# Shaping a minibinder against a clostridial acyl carrier protein

The target is acyl carrier protein (ACP) from Clostridium, a member of a family that carries growing acyl chains between biosynthetic enzymes. The site is a mostly helical, hydrophobic patch with a polar rim.

Target sequence: MEQRLIKVVSRTLKEKKERLSLTSSRKSLPKWDSLCHLQIILAVEKEFNINIPMKEVFSIDKIKDFIKFIRSDER

Starting minibinder, 77 residues: QSEEELYERIFSFMEYLGKELISGKLSEETFEKIVEESKSEADEEQREIIQALKDAFKEDPEEALEIIRLFREKYRQ

In silico complex, binder last:
């Protein structure tokens, strides 16, 4: 699951997977701008077939922050 | 008024302005001015969304418009 998540973000940001980790963040990655943030949300929702509430969209800062939404919906 | 209706109104408004920007009917300066004026009526959460959409339009107007369409589709479901 984590490798799939990093792949989705890597593809969206056009950043090499080797430069990304679960702790990579909006603040540490210049390519993770507002447009990319919204694209990443949609891409992760599609990849994992989940729905992230709009209230939570801007609380997501690091790649690992998606994990709780992916795991909670898999039940 | 549901959150879905509120977000739909914000996205619809931004989509309209974005189309005007892409077609050349609005300058970037006027687009930003209108968006900033709309934020004065918004709460903090709404302002964050509006600001993010504004920034997205400055970065890539046509891609931003497509993203808005996708977000609106998810709220219609």
């Amino acid at each position: 699951m984590e490798q799939r998540l990093i792949k989705v973000v890597s593809r969206t940001l056009k950043e090499k997977k080797e430069r990304l980790s679960l702790t990579s963040s909006r603040k540490s990655l210049p390519k993770w701008d507002s447009l990319c943030h919204l694209q990443i949300i949609l891409a992760v929702e599609k990849e994992f077939n989940i729905n992230i509430p709009m209230k939570e969209v801007f609380s997501i800062d690091k790649i690992k922050d998606f994990i709780k939404f992916i795991r909670s919906d898999e039940r | 008024q549901s959150e879905e209706e509120l977000y739909e109104r914000i996205f619809s408004f931004m989509e309209y302005l974005g189309k005007e920007l892409i077609s050349g009917k609005l300058s970037e300066e006027t687009f930003e001015k209108i968006v900033e004026e709309s934020k004065s009526e918004a709460d903090e959460e709404q302002r964050e969304i509006i600001q993010a959409l504004k920034d997205a339009f400055k970065e890539d107007p046509e891609e931003a418009l497509e993203i808005i369409r996708l977000f609106r589709e998810k709220y219609r479901q």

Target Leu35, Leu38, Ile41, Leu42, Met54 and Phe58 form the patch, bordered by Asp33, Gln39, Glu45 and Lys55. The binder meets it with helices 1, 3 and 4.

All structures and binding effects here are model predictions, and experiments might show otherwise. Each candidate is compared with its parent, the best design so far, and its changes are carried forward only if it improves on that parent.

## 1. Glu3Leu/Ile49His

The predicted effect of Glu3Leu/Ile49His is reduced target engagement. In the parent, binder Glu3 rests against target Lys55, and binder Ile49 against Met54 and Phe58. The candidate cannot be placed reliably. A polar histidine may suit those hydrophobic neighbours poorly, but either change could be responsible.

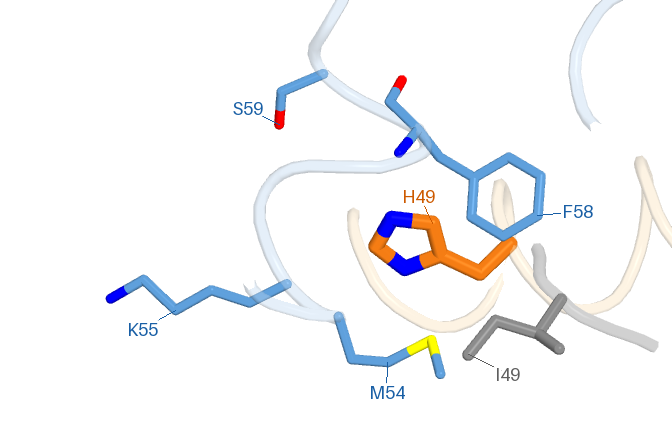
Ile49His near target Met54, Lys55 and Phe58, with the old side chain gray, the new one orange and target residues blue. Only one of the repeated predictions is pictured each time, with dashes for its possible hydrogen bonds; a bond that most other predictions lack is treated as absent in the text.

## 2. Ala56Ile

When Ala56Ile is modelled, the complex is greatly destabilized. The parent's alanine, on helix 3, lies against target Leu35, and no dependable arrangement emerges with isoleucine. The space probably fits a methyl group but not a bulky branched chain.

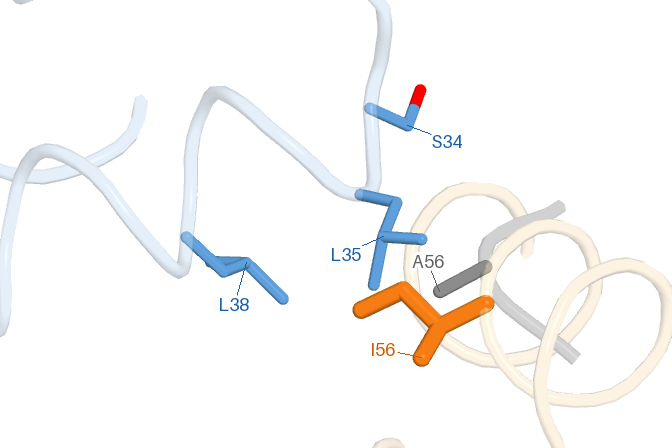
Ala56Ile beside target Ser34, Leu35 and Leu38.

## 3. Ile49Val

In our computational screen, Ile49Val is predicted to leave binding about unchanged. The shorter valine keeps target Phe58 but no longer reaches Met54, and binder Glu45 parts from target Lys55. Both lost contacts appear dispensable here.

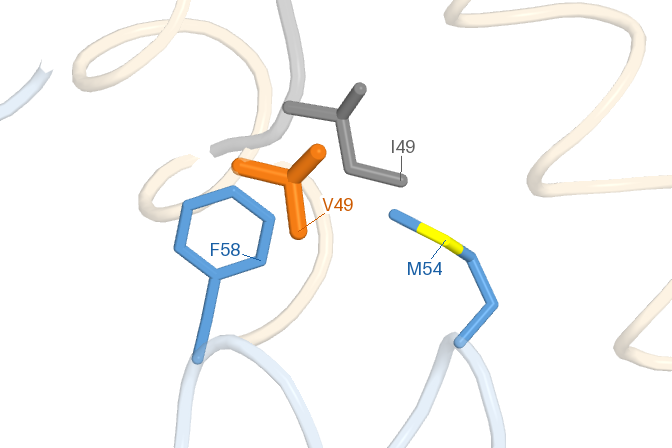
Ile49Val with target Met54 and Phe58.

## 4. Glu3Asp/Leu70Ala/Phe71Glu

The verdict on Glu3Asp/Leu70Ala/Phe71Glu is sharply reduced predicted binding. In the parent, Phe71 nestles among target Leu38, Ile41, Leu42 and Met54, while binder Leu70 meets Leu42 and binder Glu3 meets Lys55. The candidate has no trustworthy placement. Burying a carboxylate in the hydrophobic centre is a likely cost, although the changes are not separated.

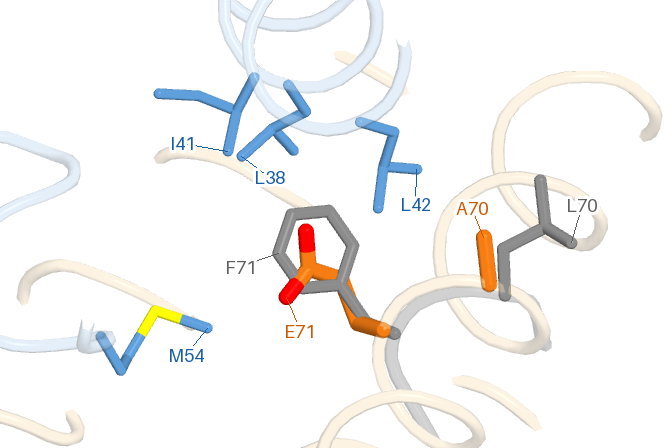
Phe71Glu and Leu70Ala, overlaid on the parent's pose, with target Leu38, Ile41, Leu42 and Met54.

## 5. Leu70Ile

With Leu70Ile, predicted engagement is comparable to the parent's. Either isomer touches target Leu42. Binder Tyr75 gains hydrogen bonds to the target backbone at Ile52 and Met54, while binder Glu45 and Ile49 lose target Lys55 and Met54, respectively. These shifts may offset one another.

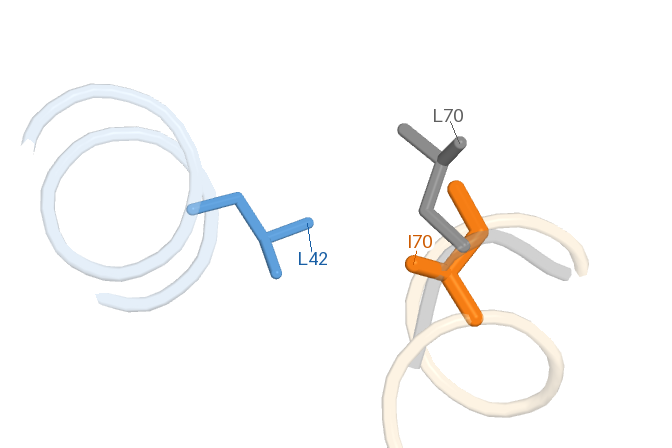
Leu70Ile next to target Leu42.

## 6. Phe71Val

Modelling Phe71Val gives a destabilized complex. The aromatic ring that spans target Leu38, Ile41, Leu42 and Met54 is gone, and the binder's position becomes uncertain. Since valine is also nonpolar, this pocket seems to need size or ring shape as well as hydrophobicity.

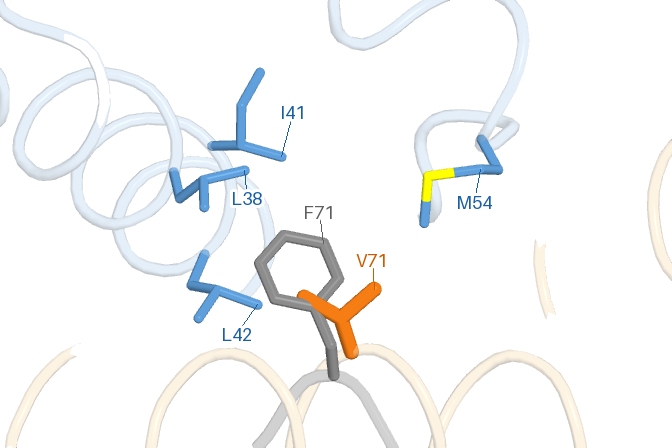
Phe71Val among target Leu38, Ile41, Leu42 and Met54.

## 7. Phe11Gly

Phe11Gly is predicted to weaken binding greatly. The parent's ring leans on target Met54, whereas the glycine candidate yields no convincing complex. Glycine removes that hydrophobic cover and may also loosen helix 1.

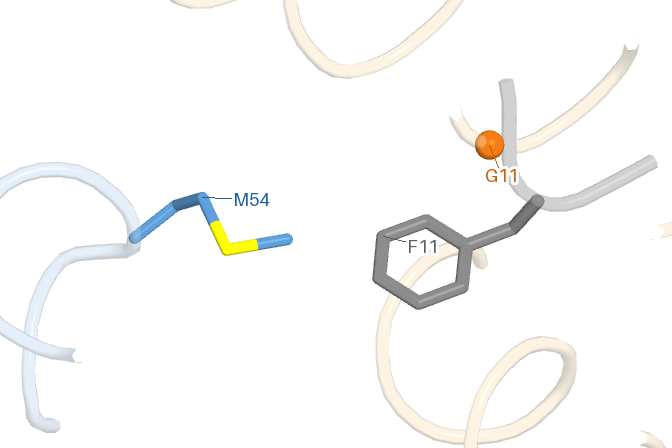
Phe11Gly beside target Met54.

## 8. Ala52Asn

The computed verdict on Ala52Asn is essentially unchanged binding. Asparagine retains the contact with target Phe58 and adds a hydrogen bond to target Arg26. Binder Tyr7 and Phe71 pick up target Lys55 and Val57, respectively, while binder Ile49 loses Met54. The new bond may only repay the cost of shedding water.

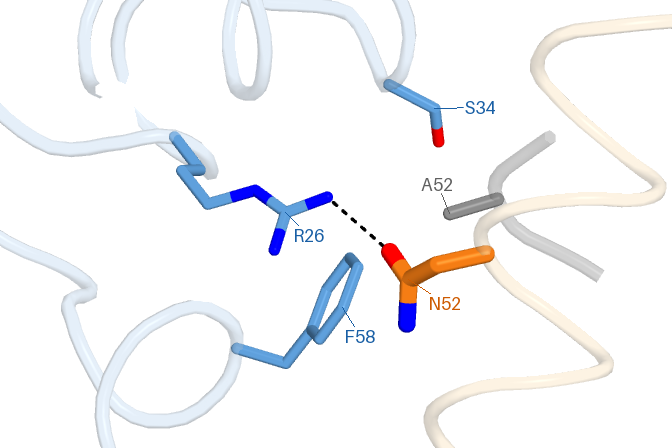
Ala52Asn with target Arg26, Ser34 and Phe58.

## 9. Phe11Gln/Glu59Gln/Glu63Gln

The modelled effect of Phe11Gln/Glu59Gln/Glu63Gln is reduced engagement. In the parent, Phe11 covers target Met54, Glu59 adjoins target Asp33 and Leu35, and Glu63 touches Leu35 and hydrogen-bonds to target Gln39. The candidate's contacts cannot be assigned reliably. A penalty for losing the ring would agree with Phe11Gly, but the other changes may contribute.

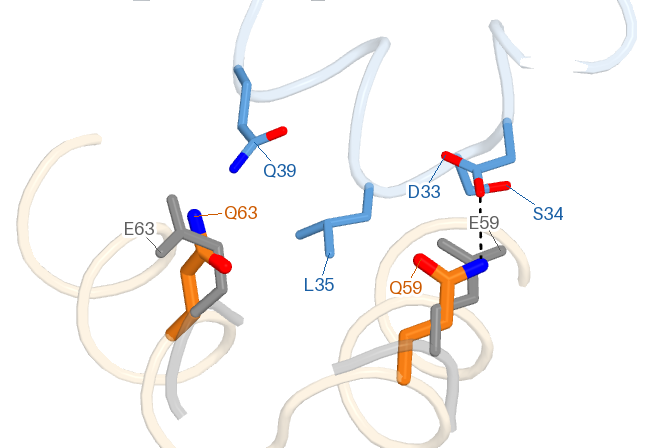
Glu59Gln and Glu63Gln near target Asp33, Leu35 and Gln39.

## 10. Glu48Leu/Glu59Gln/Ile67Val

When Glu48Leu/Glu59Gln/Ile67Val is modelled, the complex is stabilized, and this candidate becomes the parent. Binder Leu48 settles against target Phe58, which the glutamate only grazes. Binder Gln59 keeps the hydrogen bond to the backbone of target Leu35 and removes a negative charge beside target Asp33. Binder Val67 retains target Leu38 but gives up Gln39 and Leu42, and binder Lys74 loses its hydrogen bond to target Asn51. Better hydrophobic cover and less repulsion plausibly outweigh the losses, though no single change can be credited.

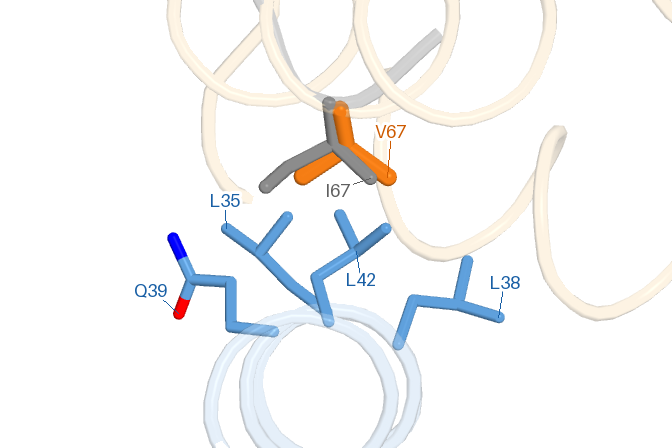
Ile67Val with target Leu35, Leu38, Gln39 and Leu42.

## 11. Ile49Met

In our screen, Ile49Met is predicted to strengthen binding, and it is carried forward. Methionine stays on target Phe58 and exchanges Met54 for Leu38, which binder Leu53 now also meets. Its longer, flexible chain probably reaches into the patch in a way that branched isoleucine and valine cannot.

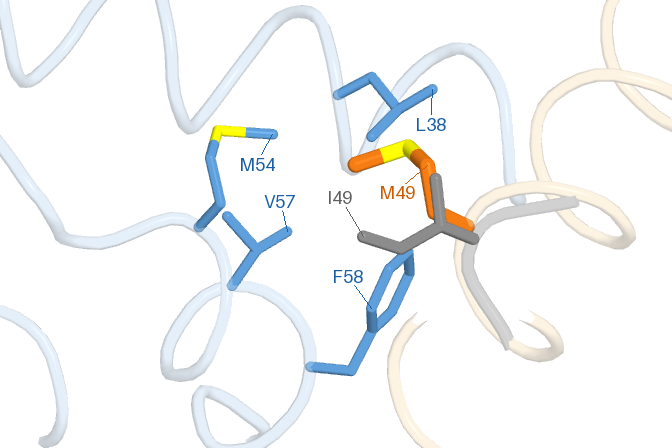
Ile49Met among target Leu38, Met54, Val57 and Phe58.

## 12. Tyr7Trp/Gln59Lys

The verdict on Tyr7Trp/Gln59Lys is improved predicted binding, and both changes are kept. Binder Lys59 replaces glutamine's hydrogen bonds to target Asp33 and the Leu35 backbone with a salt bridge to Asp33, and it lies along Leu35. Binder Trp7 contacts target Met54, as tyrosine does. Complementary charge is an attractive explanation, but the larger ring may also help.

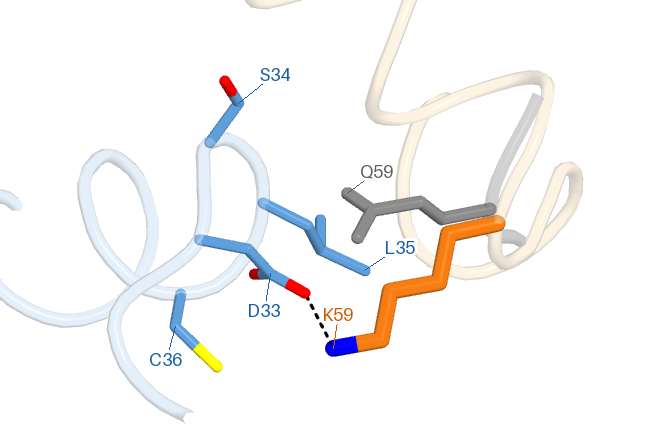
Gln59Lys beside target Asp33, Ser34 and Leu35.

## 13. Glu8Phe/Ile50Leu/Lys74Arg

Glu8Phe/Ile50Leu/Lys74Arg leaves computed engagement comparable to the parent's. Binder positions 8 and 50 make no lasting target contact before or after. Binder Arg74 preserves the salt bridge to target Glu45 and adds a hydrogen bond to the backbone of target Ile52, without evident net benefit.

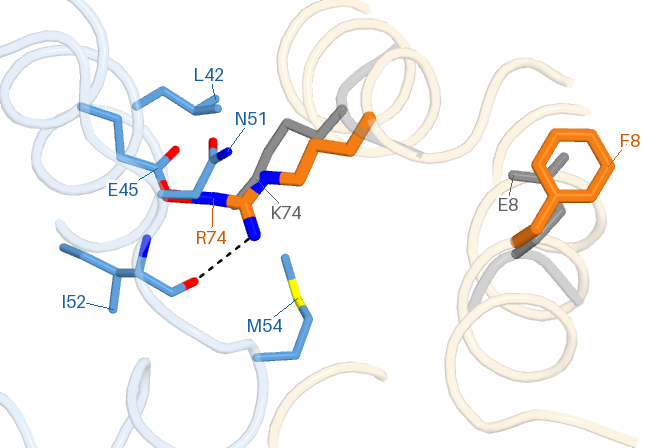
Lys74Arg and Glu8Phe, shown with target Glu45, Asn51 and Ile52.

## 14. Trp7Asp/Glu45Lys

With Trp7Asp/Glu45Lys, the modelled complex is destabilized. Binder positions 7 and 45 still touch target Met54 and Lys55, respectively, and binder Met49 even gains Met54, so the contacts alone do not explain the decline. Aspartate is probably a poor partner for methionine, and the new lysine may repel target Lys55.

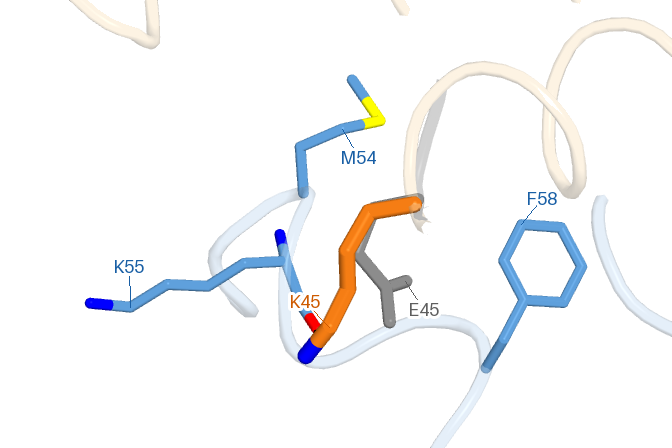
Binder Glu45Lys near target Met54, Lys55 and Phe58.

## 15. Glu3Trp/Ala52Ile/Leu53Pro

Glu3Trp/Ala52Ile/Leu53Pro is predicted to weaken binding severely. Binder Trp3 touches target Lys55 but forfeits the salt bridge that the parent's Glu3 makes there. Binder Ile52 extends beyond target Phe58 to Ser34 and Leu38, while binder Pro53 and Met49 both lose Leu38. Proline likely distorts helix 3, although crowding and the lost charge pair could add to the damage.

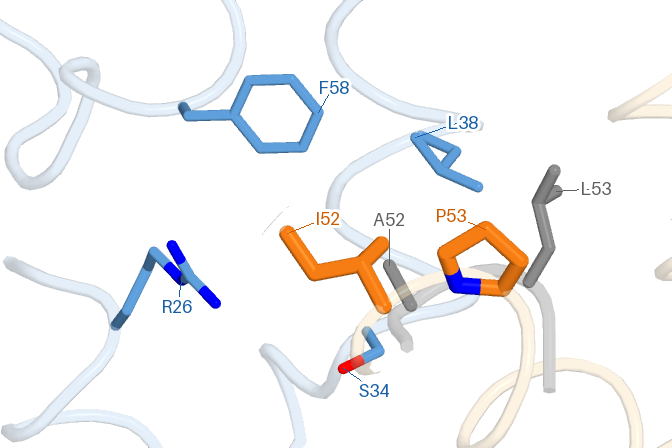
Ala52Ile and Leu53Pro with target Ser34, Leu38 and Phe58.

## 16. Arg72Lys/Lys74Arg/Tyr75Phe

The modelled verdict on Arg72Lys/Lys74Arg/Tyr75Phe is roughly unchanged binding. Binder position 72 has no steady target partner in either form. Binder Arg74 again pairs with target Glu45 and bonds to the Ile52 backbone, while binder Phe75 only brushes target Met54, where tyrosine sits more closely. Small gains and losses may cancel.

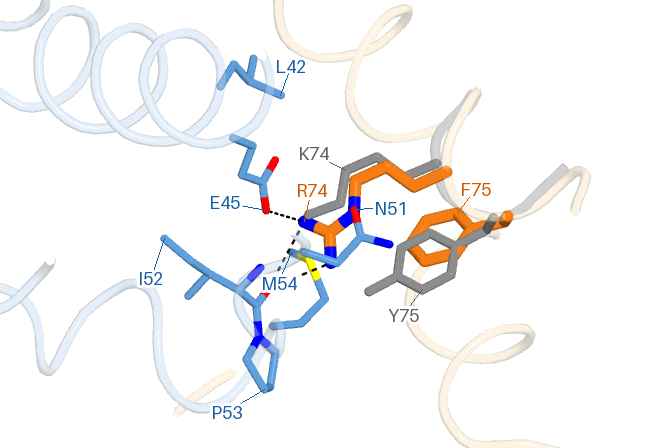
Lys74Arg and Tyr75Phe near target Glu45, Ile52 and Met54.

## 17. Leu48Met

Leu48Met has little predicted effect on engagement. Both side chains lie against target Phe58, which suggests that either supplies enough nonpolar surface.

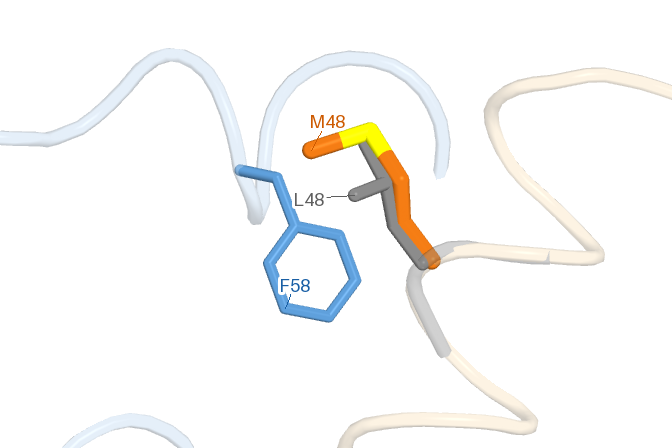
Leu48Met beside target Phe58.

## 18. Glu63Ala/Ile68Val/Lys74Arg

When Glu63Ala/Ile68Val/Lys74Arg is modelled, the complex is about as stable as before. Binder Ala63 keeps target Leu35 but loses the hydrogen bond to Gln39, and binder position 68 still lacks a persistent target contact. Binder Arg74 holds target Glu45 and adds the Ile52 backbone and Met54. The Gln39 bond seems either dispensable or compensated.

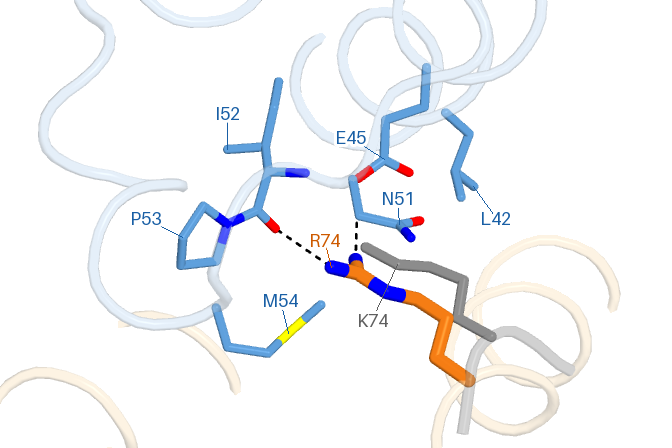
Lys74Arg with target Glu45, Ile52 and Met54.

## 19. Glu3Trp/Asp55Ser/Lys74Phe

In our screen, Glu3Trp/Asp55Ser/Lys74Phe is predicted to weaken binding greatly. The parent's Glu3 and Lys74 form salt bridges with target Lys55 and Glu45, respectively, while its Asp55 scarcely reaches target Ser34. No reliable complex emerges for the candidate. Removing both charge pairs is a plausible cause, though neither loss is tested alone.

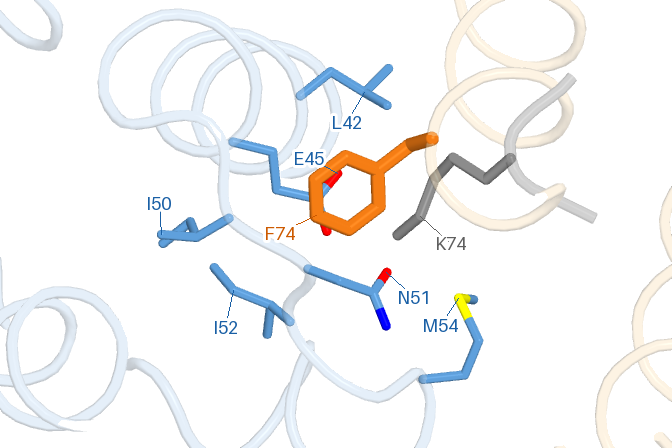
Lys74Phe, overlaid on the parent's pose, with target Leu42, Glu45, Ile52 and Met54.

## What the target asks of a binder

The best design is candidate 12, predicted to bind far better than the start. It carries Tyr7Trp/Glu48Leu/Ile49Met/Glu59Lys/Ile67Val.

Final sequence: QSEEELWERIFSFMEYLGKELISGKLSEETFEKIVEESKSEADEEQRLMIQALKDAFKKDPEEALEVIRLFREKYRQ

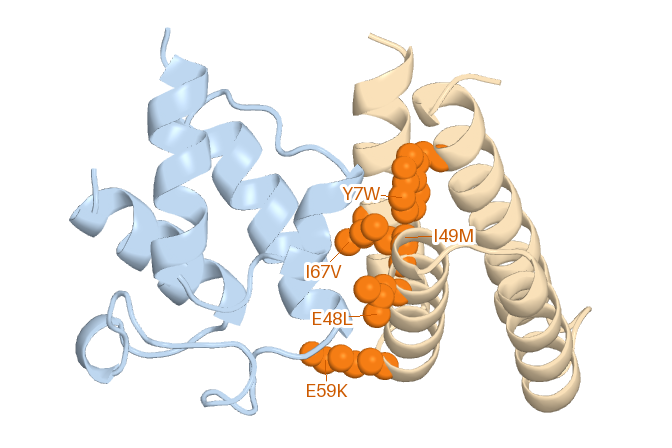
The whole final complex, with the target pale blue, the binder pale orange and side chains that differ from the start as orange spheres.

The predictions favor a broad hydrophobic centre. Binder Phe71 fills the pocket among target Leu38, Ile41, Leu42 and Met54, and aromatic rings at binder positions 7 and 11 cover Met54. Target Phe58 is suited by leucine or methionine at binder position 48 and by methionine at 49, while binder Leu53, Val67 and Leu70 together cover target Leu38 and Leu42. Binder position 56 is best kept small.

At the rim, the predictions favor complementary charges: binder Glu3 opposite target Lys55, binder Lys59 opposite target Asp33, and lysine or arginine at binder position 74 opposite target Glu45. Extra hydrogen bonds bring no clear gain. Single changes argue against bulk at binder position 56 and against removing the rings at 11 and 71. Combined changes suggest, less directly, avoiding charges on the hydrophobic patch, like charges facing each other across the rim, and proline within helix 3.